# Redesigning a minibinder against a cold-shock protein

The target is a cold-shock protein from Rhodococcus.

Target sequence: MTSEGVVAIWHGEEGWGVIESADTPTGCWVHFSNIWTLNHPPLARGESIEIRGQGSDLQVGETVDFEWERVPQDGYSFRAVNVRPRRQPPRRTVRFSINGERVPWPIDHFGELPHAGLWTE

Starting binder, 70 residues: MDEFEVRVRIDEDGHLVIEAAELNGIPADPETSSSEVSPDGSRRSATVEVDGRTIEVVQTEPGLPQPRIR

Predicted complex (target, then binder):
């Protein structure tokens, strides 16, 4: 589900925080690994990835569009899956490999190339 | 502005391993590399030290591993 929320807490040293939204009463837990998440299955055994670019953090008070699931996490009832601040995302390039060989970005998993502003090449 | 370059893989035991990393062109110290899987198996993470900083990479579902600099 896609909702609108505001970042209420961001623990920059630990890389997590809380989004407040009417759609996630009591707060929604968010980890830095779920900021501008690329719609891709997690890496499997034997797969590797090379990422170049800048990291992502949240800023307290900023508005985000976010997707979430009802799953317990650190005392919260909701966990963010993909959080998209309304500012420009940092640039990143990604190279994907299977068993040490570079392969084309896996179009078959997404139906299209993953290039939502952050991810190029 | 900080820029990283990180290569990671999932090894045969299911651990996320940082194979190489740089921060602003400075290579990480490979002896500082560590890897962790959460107790329920849903989160894989790895860290490495470079230039007094830490590069942390985390994979949770959904999505690719995401790096950040502490």
């Amino acid at each position: 589900m896609t909702s609108e929320g505001v970042v209420a807490i961001w623990h920059g040293e630990e890389g997590w925080g809380v989004i407040e939204s009417a759609d996630t009463p009591t707060g929604c837990w968010v980890h830095f690994s779920n900021i501008w998440t690329l719609n891709h299955p997690p890496l499997a055994r034997g797969e590797s990835i090379e990422i170049r670019g800048q990291g992502s953090d949240l800023q307290v008070g900023e508005t985000v569009d976010f997707e979430w699931e009802r799953v317990p996490q650190d005392g919260y009832s909701f966990r963010a899956v993909n959080v998209r601040p309304r500012r420009q995302p940092p640039r990143r390039t990604v190279r994907f490999s299977i068993n040490g060989e570079r392969v084309p970005w896996p179009i078959d998993h997404f139906g299209e190339l993953p290039h939502a502003g952050l991810w190029t090449e | 502005m900080d820029e990283f370059e990180v290569r990671v893989r999932i090894d045969e035991d299911g651990h996320l391993v940082i194979e190489a990393a740089e921060l602003n062109g400075i290579p990480a110290d490979p002896e500082t590399s560590s890897s962790e899987v959460s107790p329920d198996g849903s989160r894989r993470s790895a860290t490495v030290e470079v230039d007094g900083r830490t590069i942390e990479v985390v994979q949770t579902e959904p999505g690719l591993p995401q790096p950040r600099i502490r």

Every structure here, and every verdict that a change raises, lowers or preserves binding, was computed, not measured.

## P62Y

Problem: Consider P62Y, in the loop before the binder's last strand. P62 packs on the target's V81. Does the change raise, lower, or preserve binding to the target?

Solution: It is predicted to raise it. Y62 still packs on the target's V81, and it adds N34, E69, R79 and A80, with hydrogen bonds to E69 and R79. Binder G63 loses a backbone hydrogen bond with the target's H40. The likely reason for the gain is that tyrosine offers both a broad aromatic ring and a polar hydroxyl, where proline offers only a small greasy surface. P62Y joins the parent sequence.

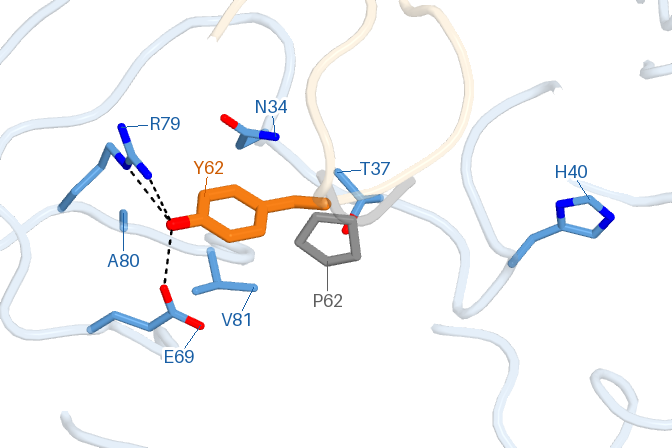
P62Y on the binder, old side chain gray and new one orange, with the target's N34, T37, H40, E69, R79, A80 and V81 in blue. These views use one predicted model apiece and draw its polar contacts as dashes; the description keeps to bonds found in a majority of the models.

## V58A, Q59E, Y62E, G63A

Problem: Rate this mutant, which changes the end of the binder's strand 5 and the loop after it: helps, hurts, or neutral?

Solution: It hurts, according to the prediction. A58 keeps the target's F32 but loses H31 and S33. E59 loses the hydrogen bond that Q59 makes to the backbone of the target's L43. E62 gives up all of Y62's side-chain contacts, leaving a backbone hydrogen bond with H40, while A63 gains packing on T37. Losing the tyrosine ring probably matters, but the changes come together and none can be blamed alone. The parent sequence keeps its original residues.

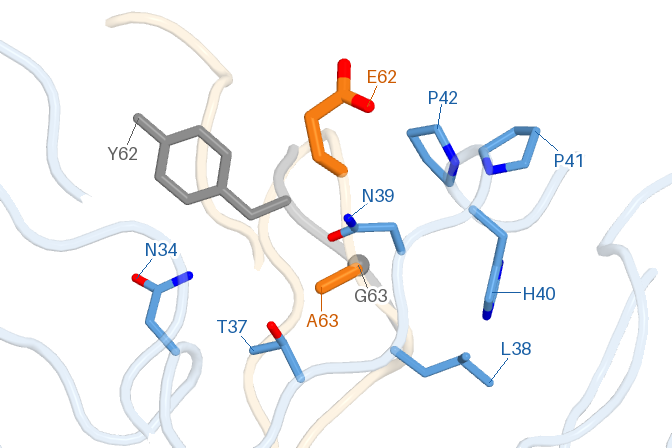
Y62E and G63A on the binder, with the target's N34, T37, L38, N39, H40, P41 and P42.

## E5D, R7V, D11N, H15R

Problem: Would ordering this mutant give me a better binder than the parent sequence? Positions 5, 7 and 11 lie on the binder's first strand, and 15 on its second.

Solution: Yes, a better binder is predicted. D5 keeps the salt bridge with the target's R52, despite the like charge of E50 nearby. V7 packs on E50, which R7 only grazes. N11 touches R45 as faintly as D11 does, and position 15 has no steady target contact before or after. These small shifts don't explain the gain, and the credit cannot be divided. All four changes enter the parent sequence, alongside Y62.

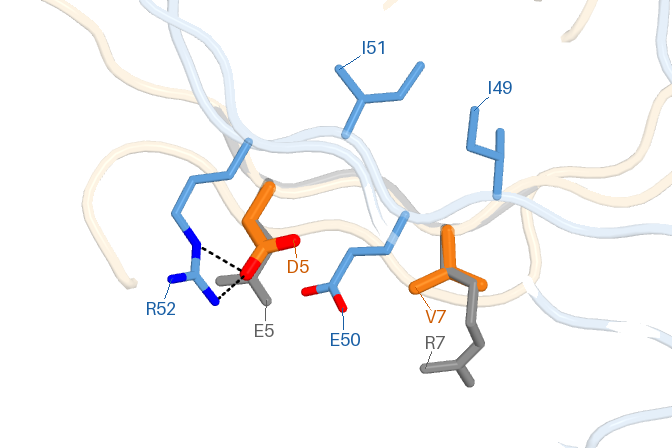
E5D and R7V on the binder, with the target's I49, E50, I51 and R52.

## M1Q

Problem: M1, at the binder's very start, packs on the target's Q54. Which direction does the affinity for the target move with M1Q?

Solution: Nowhere; it is predicted to stay put. Q1 still packs on Q54 and adds a hydrogen bond to it, as one polar amide can with another. That extra bond at the chain's end seems to be worth little. The parent sequence keeps M1.

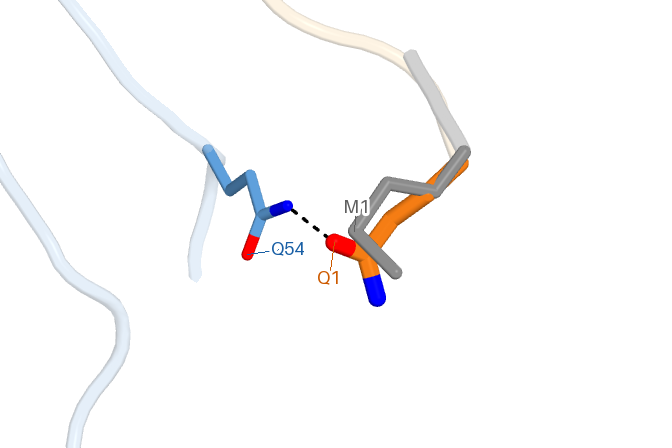
M1Q on the binder, with the target's Q54.

## E12D

Problem: E12 sits in the loop after the binder's first strand, where its backbone hydrogen-bonds to the target's R45. Can I order E12D without worrying about losing binding?

Solution: Yes, binding is expected to hold steady. D12 keeps the negative charge on a shorter side chain, and the bond to R45 survives, presumably because the backbone makes it. Binder R43 loses its packing on the target's W29, with no visible cost. The change is not carried forward.

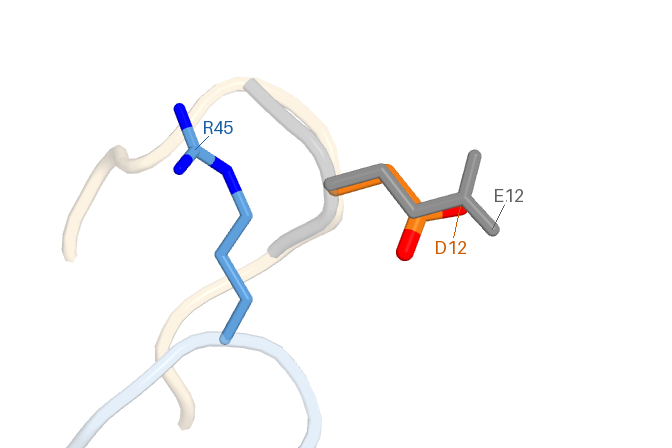
E12D on the binder, with the target's R45.

## E56D, Q59R, G63S, R68N

Problem: I am working through a panel of designs and would appreciate your view: does this mutant, with changes in strand 5, the next loop and strand 6, make the binder stick better to the target?

Solution: No, it is predicted to make binding much worse. D56 still packs on the target's F32, and S63 makes only faint contacts, as G63 does. R59 loses Q59's packing on P42 and L43 and its hydrogen bond to L43's backbone. N68 keeps F32 but loses R68's hydrogen bonds to the backbone of G12 and E13, perhaps because asparagine is shorter. Which loss dominates is unknown. The parent sequence stands.

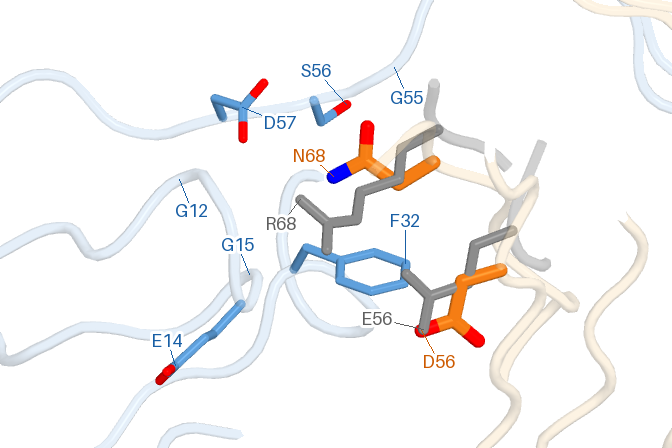
R68N and E56D on the binder, with the target's G12, E14, G15, F32, G55, S56 and D57.

## E3R, D5E, V6F, L64F

Problem: Consider this mutant, which changes the binder's first strand and the residue before it, plus L64 in the late loop. Does it raise, lower, or preserve binding?

Solution: It lowers it, by a large predicted margin. R3 loses its packing on the target's G53. E5 keeps the salt bridge with R52. F6 keeps V6's backbone pairing with I51 and packs on it too, and F64 holds all of L64's contacts while adding F110. Two added aromatic rings may simply be too bulky here, but the contacts themselves don't account for so large a drop. None of the four is kept.

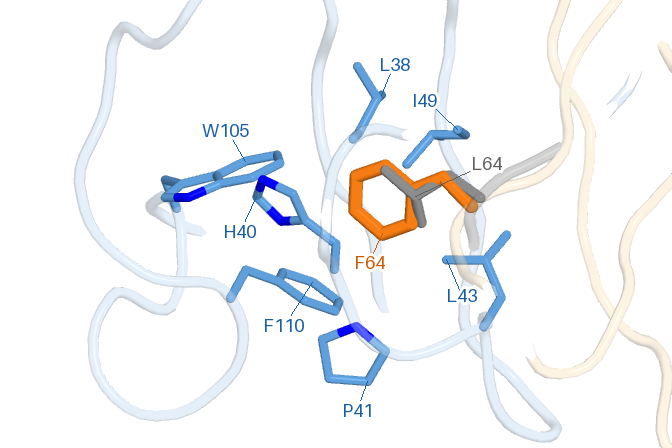
L64F on the binder, with the target's L38, H40, P41, L43, I49, W105 and F110.

## E3Q, R9N, I10N, R70L

Problem: Rate this mutant: helps, hurts, or neutral? I10, at the end of the binder's first strand, packs on the target's L43, A44 and R45 and pairs by backbone with G46 and E47.

Solution: It hurts, by prediction. N10 gains a hydrogen bond to L43's backbone but loses A44, R45 and the backbone pairing. N9 still packs on S48, Q3 only grazes G53, and L70 touches E13 as lightly as R70 does. A polar asparagine probably suits I10's greasy contact with L43 poorly, though the other changes may share the blame. The parent sequence is unchanged.

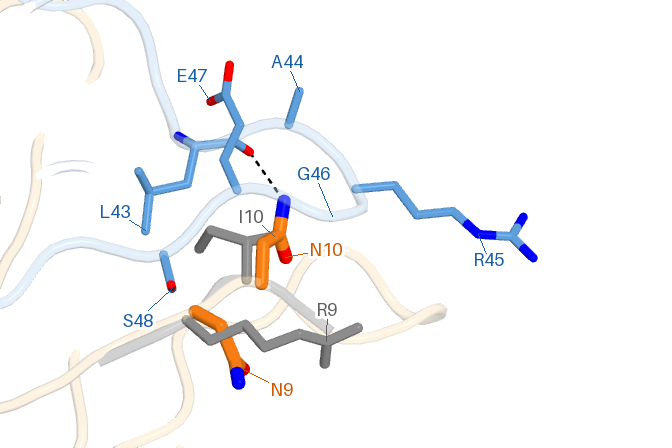
I10N and R9N on the binder, with the target's L43, A44, R45, G46, E47 and S48.

## S42D, V58L, Q59K, R68Y

Problem: Would ordering this mutant, with changes in a middle loop and strands 5 and 6, give me a better binder than I have now?

Solution: No, a worse binder is predicted. Y68 looks rich in contacts: it packs on the target's W10, G12, G15, F32 and D57 and hydrogen-bonds to W10 and D57. But R68's positive charge and its bond to E13's backbone are gone. L58 loses H31, K59 loses the bond to L43's backbone, and D42 loses faint touches on Q73 and R79. Binder I10 also loses its packing on A44 and R45. The gains at 68 evidently don't make up for the rest. The mutant is set aside.

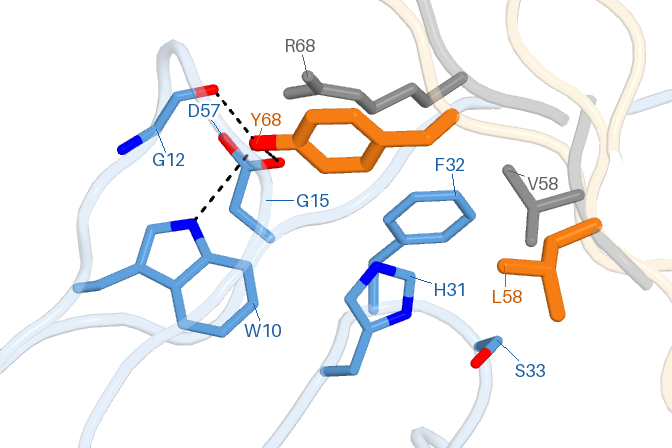
R68Y and V58L on the binder, with the target's W10, G12, G15, H31, F32, S33 and D57.

## D13E

Problem: D13, in the loop after the first strand, only grazes the target's R45. Which direction does the affinity move with D13E?

Solution: Nowhere, as far as the prediction can tell. E13 has the same charge and the same faint touch on R45, so little changes for the target to feel. The parent sequence keeps D13.

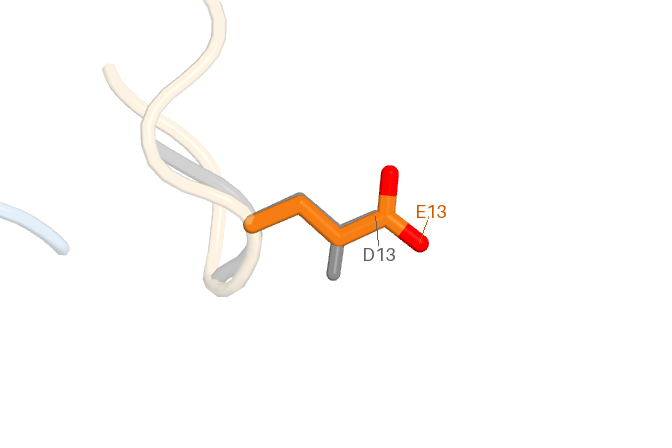
D13E on the binder, with no target residue close enough to be drawn.

## L64I

Problem: L64 packs on the target's L38, H40, L43, I49 and W105. Can I order L64I without worrying about losing binding?

Solution: Yes, binding should hold steady, on this prediction. I64 drops L43 but keeps the rest. Isoleucine is as greasy as leucine and about the same size, which probably explains the tolerance. L64 stays in the parent sequence.

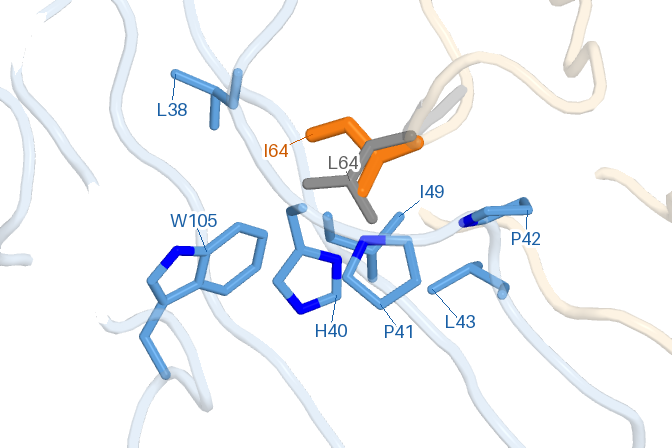
L64I on the binder, with the target's L38, H40, P41, P42, L43, I49 and W105.

## E12K

Problem: Back to the loop position that faces the target's R45: does E12K, which reverses the charge, make the binder stick better?

Solution: No, predicted binding stays roughly where it is. K12 keeps the hydrogen bond to R45, as D12 does. The backbone makes that bond, so the side chain's charge seems to matter little. E12 remains.

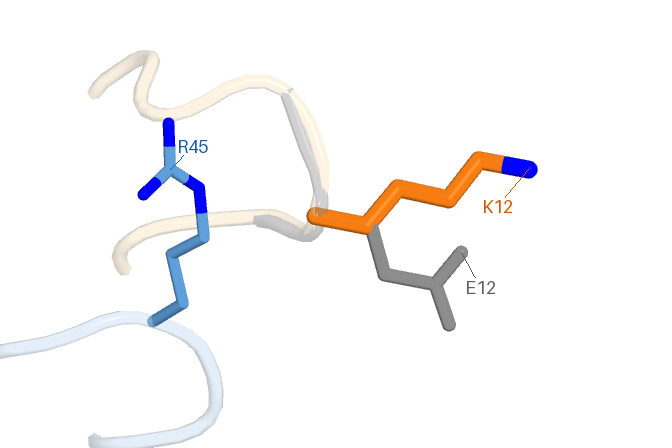
E12K on the binder, with the target's R45.

## M1Q, E12D, P30L, L64I

Problem: Consider combining three changes already seen alone with P30L, at a position that has no steady target contact. Does the mutant raise, lower, or preserve binding?

Solution: It is predicted to preserve it. Q1, D12 and I64 behave as they do singly, and L30 still has no steady contact. Binder Q66 loses its hydrogen bond to the backbone of the target's I35, without a clear penalty. Nothing is carried forward.

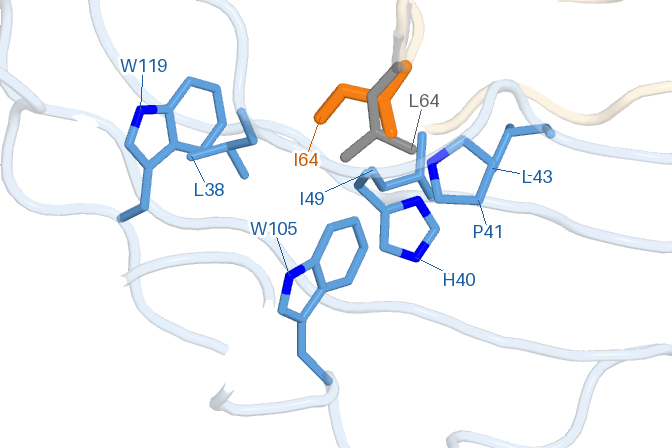
L64I on the binder, with the target's L38, H40, P41, L43, I49, W105 and W119.

## I10M

Problem: Rate I10M, at the end of the binder's first strand: helps, hurts, or neutral?

Solution: Neutral, by prediction. M10 keeps I10's packing on the target's L43, A44 and R45 and its backbone pairing with G46 and E47. Methionine is also greasy and of similar size, a plausible reason that it fits. The parent sequence retains I10.

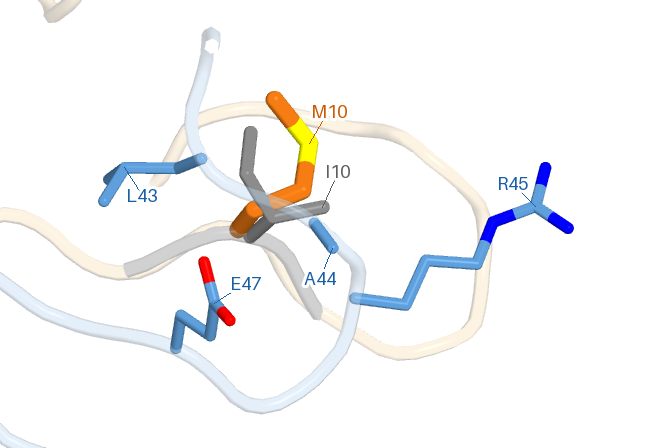
I10M on the binder, with the target's L43, A44, R45 and E47.

## M1F

Problem: Would ordering M1F, which puts an aromatic ring at the binder's first residue, give me a better binder than I have now?

Solution: No, an equivalent binder is predicted. F1 packs on the target's Q54 just as M1 does, so the ring seems to find nothing new to hold. M1 stays.

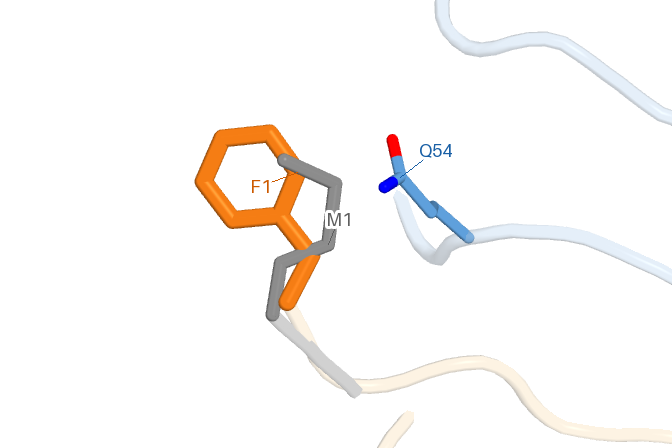
M1F on the binder, with the target's Q54.

## I10W, Y62N, Q66V, P67Y

Problem: Which direction does the affinity move with this mutant, which changes strand 1, the late loop and strand 6?

Solution: Downward, and far, according to the prediction. The binder shifts on the target: V6 now pairs with G53 rather than I51, and V8 with I51 rather than I49. W10 packs on I49 and I51, N62 loses Y62's side-chain contacts, and V66 loses Q66's hydrogen bonds to R92 and I35's backbone. Y67 moves to G53, Q54 and G55. Bulky tryptophan may not fit where I10 sits, but no single change can be held responsible. The parent sequence is untouched.

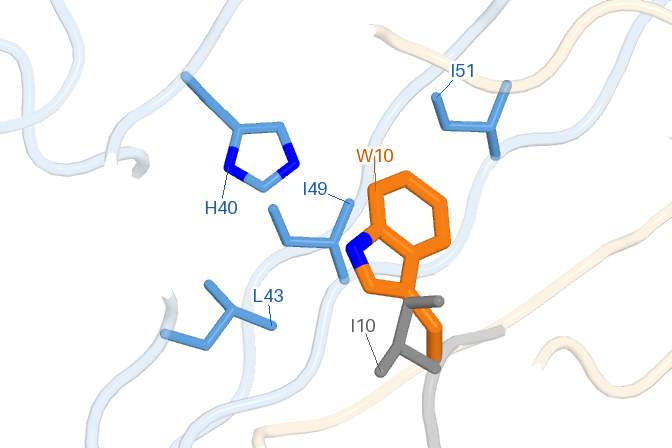
I10W, with the old binder laid onto the new pose, and the target's H40, L43, I49 and I51.

## E61N

Problem: E61, in the late loop, lies near the target's E69, which has the same charge. Can I order E61N without worrying about losing binding?

Solution: Yes, binding is predicted to hold steady. N61 removes the like-charge pair and only grazes P42. Relieving that repulsion appears to bring little. E61 stays.

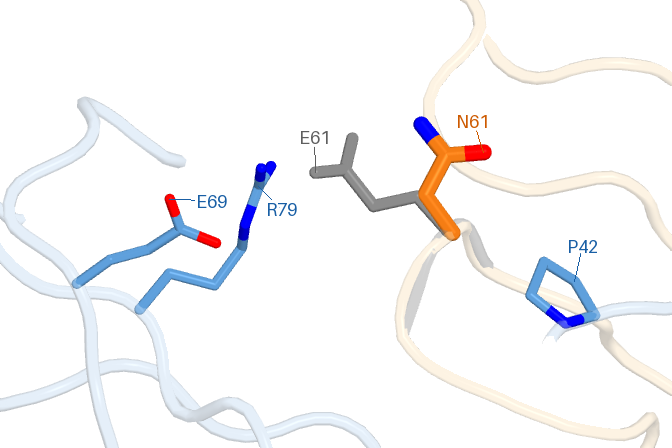
E61N on the binder, with the target's P42, E69 and R79.

## The final sequence

The best design overall is the parent sequence carrying P62Y, E5D, R7V, D11N and H15R, predicted to bind far better than the start.

Final binder: MDEFDVVVRINEDGRLVIEAAELNGIPADPETSSSEVSPDGSRRSATVEVDGRTIEVVQTEYGLPQPRIR

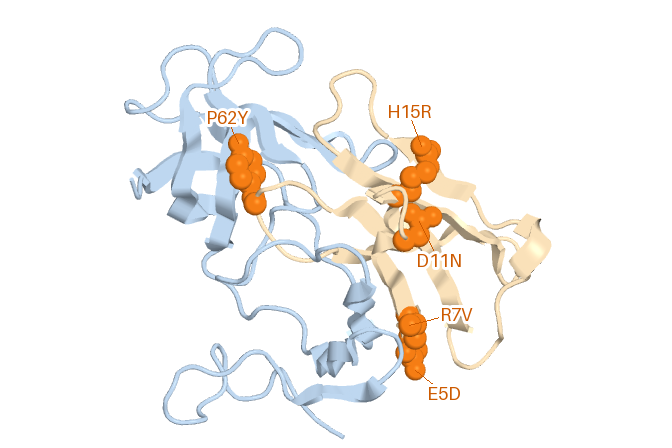
The whole final complex, target pale blue and binder pale orange, with the side chains that differ from the start as orange spheres.

## What this target wants from a binder

The predictions favor a first strand that pairs by backbone with the target's G46 to G53. At its end, position 10 wants a greasy side chain of moderate size: isoleucine and methionine serve equally, while asparagine and tryptophan appear only in losing groups. Position 5 wants a negative charge for R52.

Position 62 gives the clearest lesson, because P62Y was tested alone: tyrosine reaches N34, E69, R79 and V81. Glutamate and asparagine there lose those contacts, though always in company. Position 64 wants a greasy residue, leucine or isoleucine; phenylalanine is doubtful.

Q59, with its bond to L43's backbone, and R68, with its bonds to the backbone of G12 and E13, look worth keeping. Every mutant that replaces either is predicted to be worse, but always alongside other changes. V58 and Q66 deserve the same caution.

Positions 1, 12, 13 and 61 tolerate the swaps tried, so they offer freedom more than gain. Above all, the predictions advise against trading established contacts for new ones: Y68 shows that a side chain can touch more of the target within a mutant that still binds less well.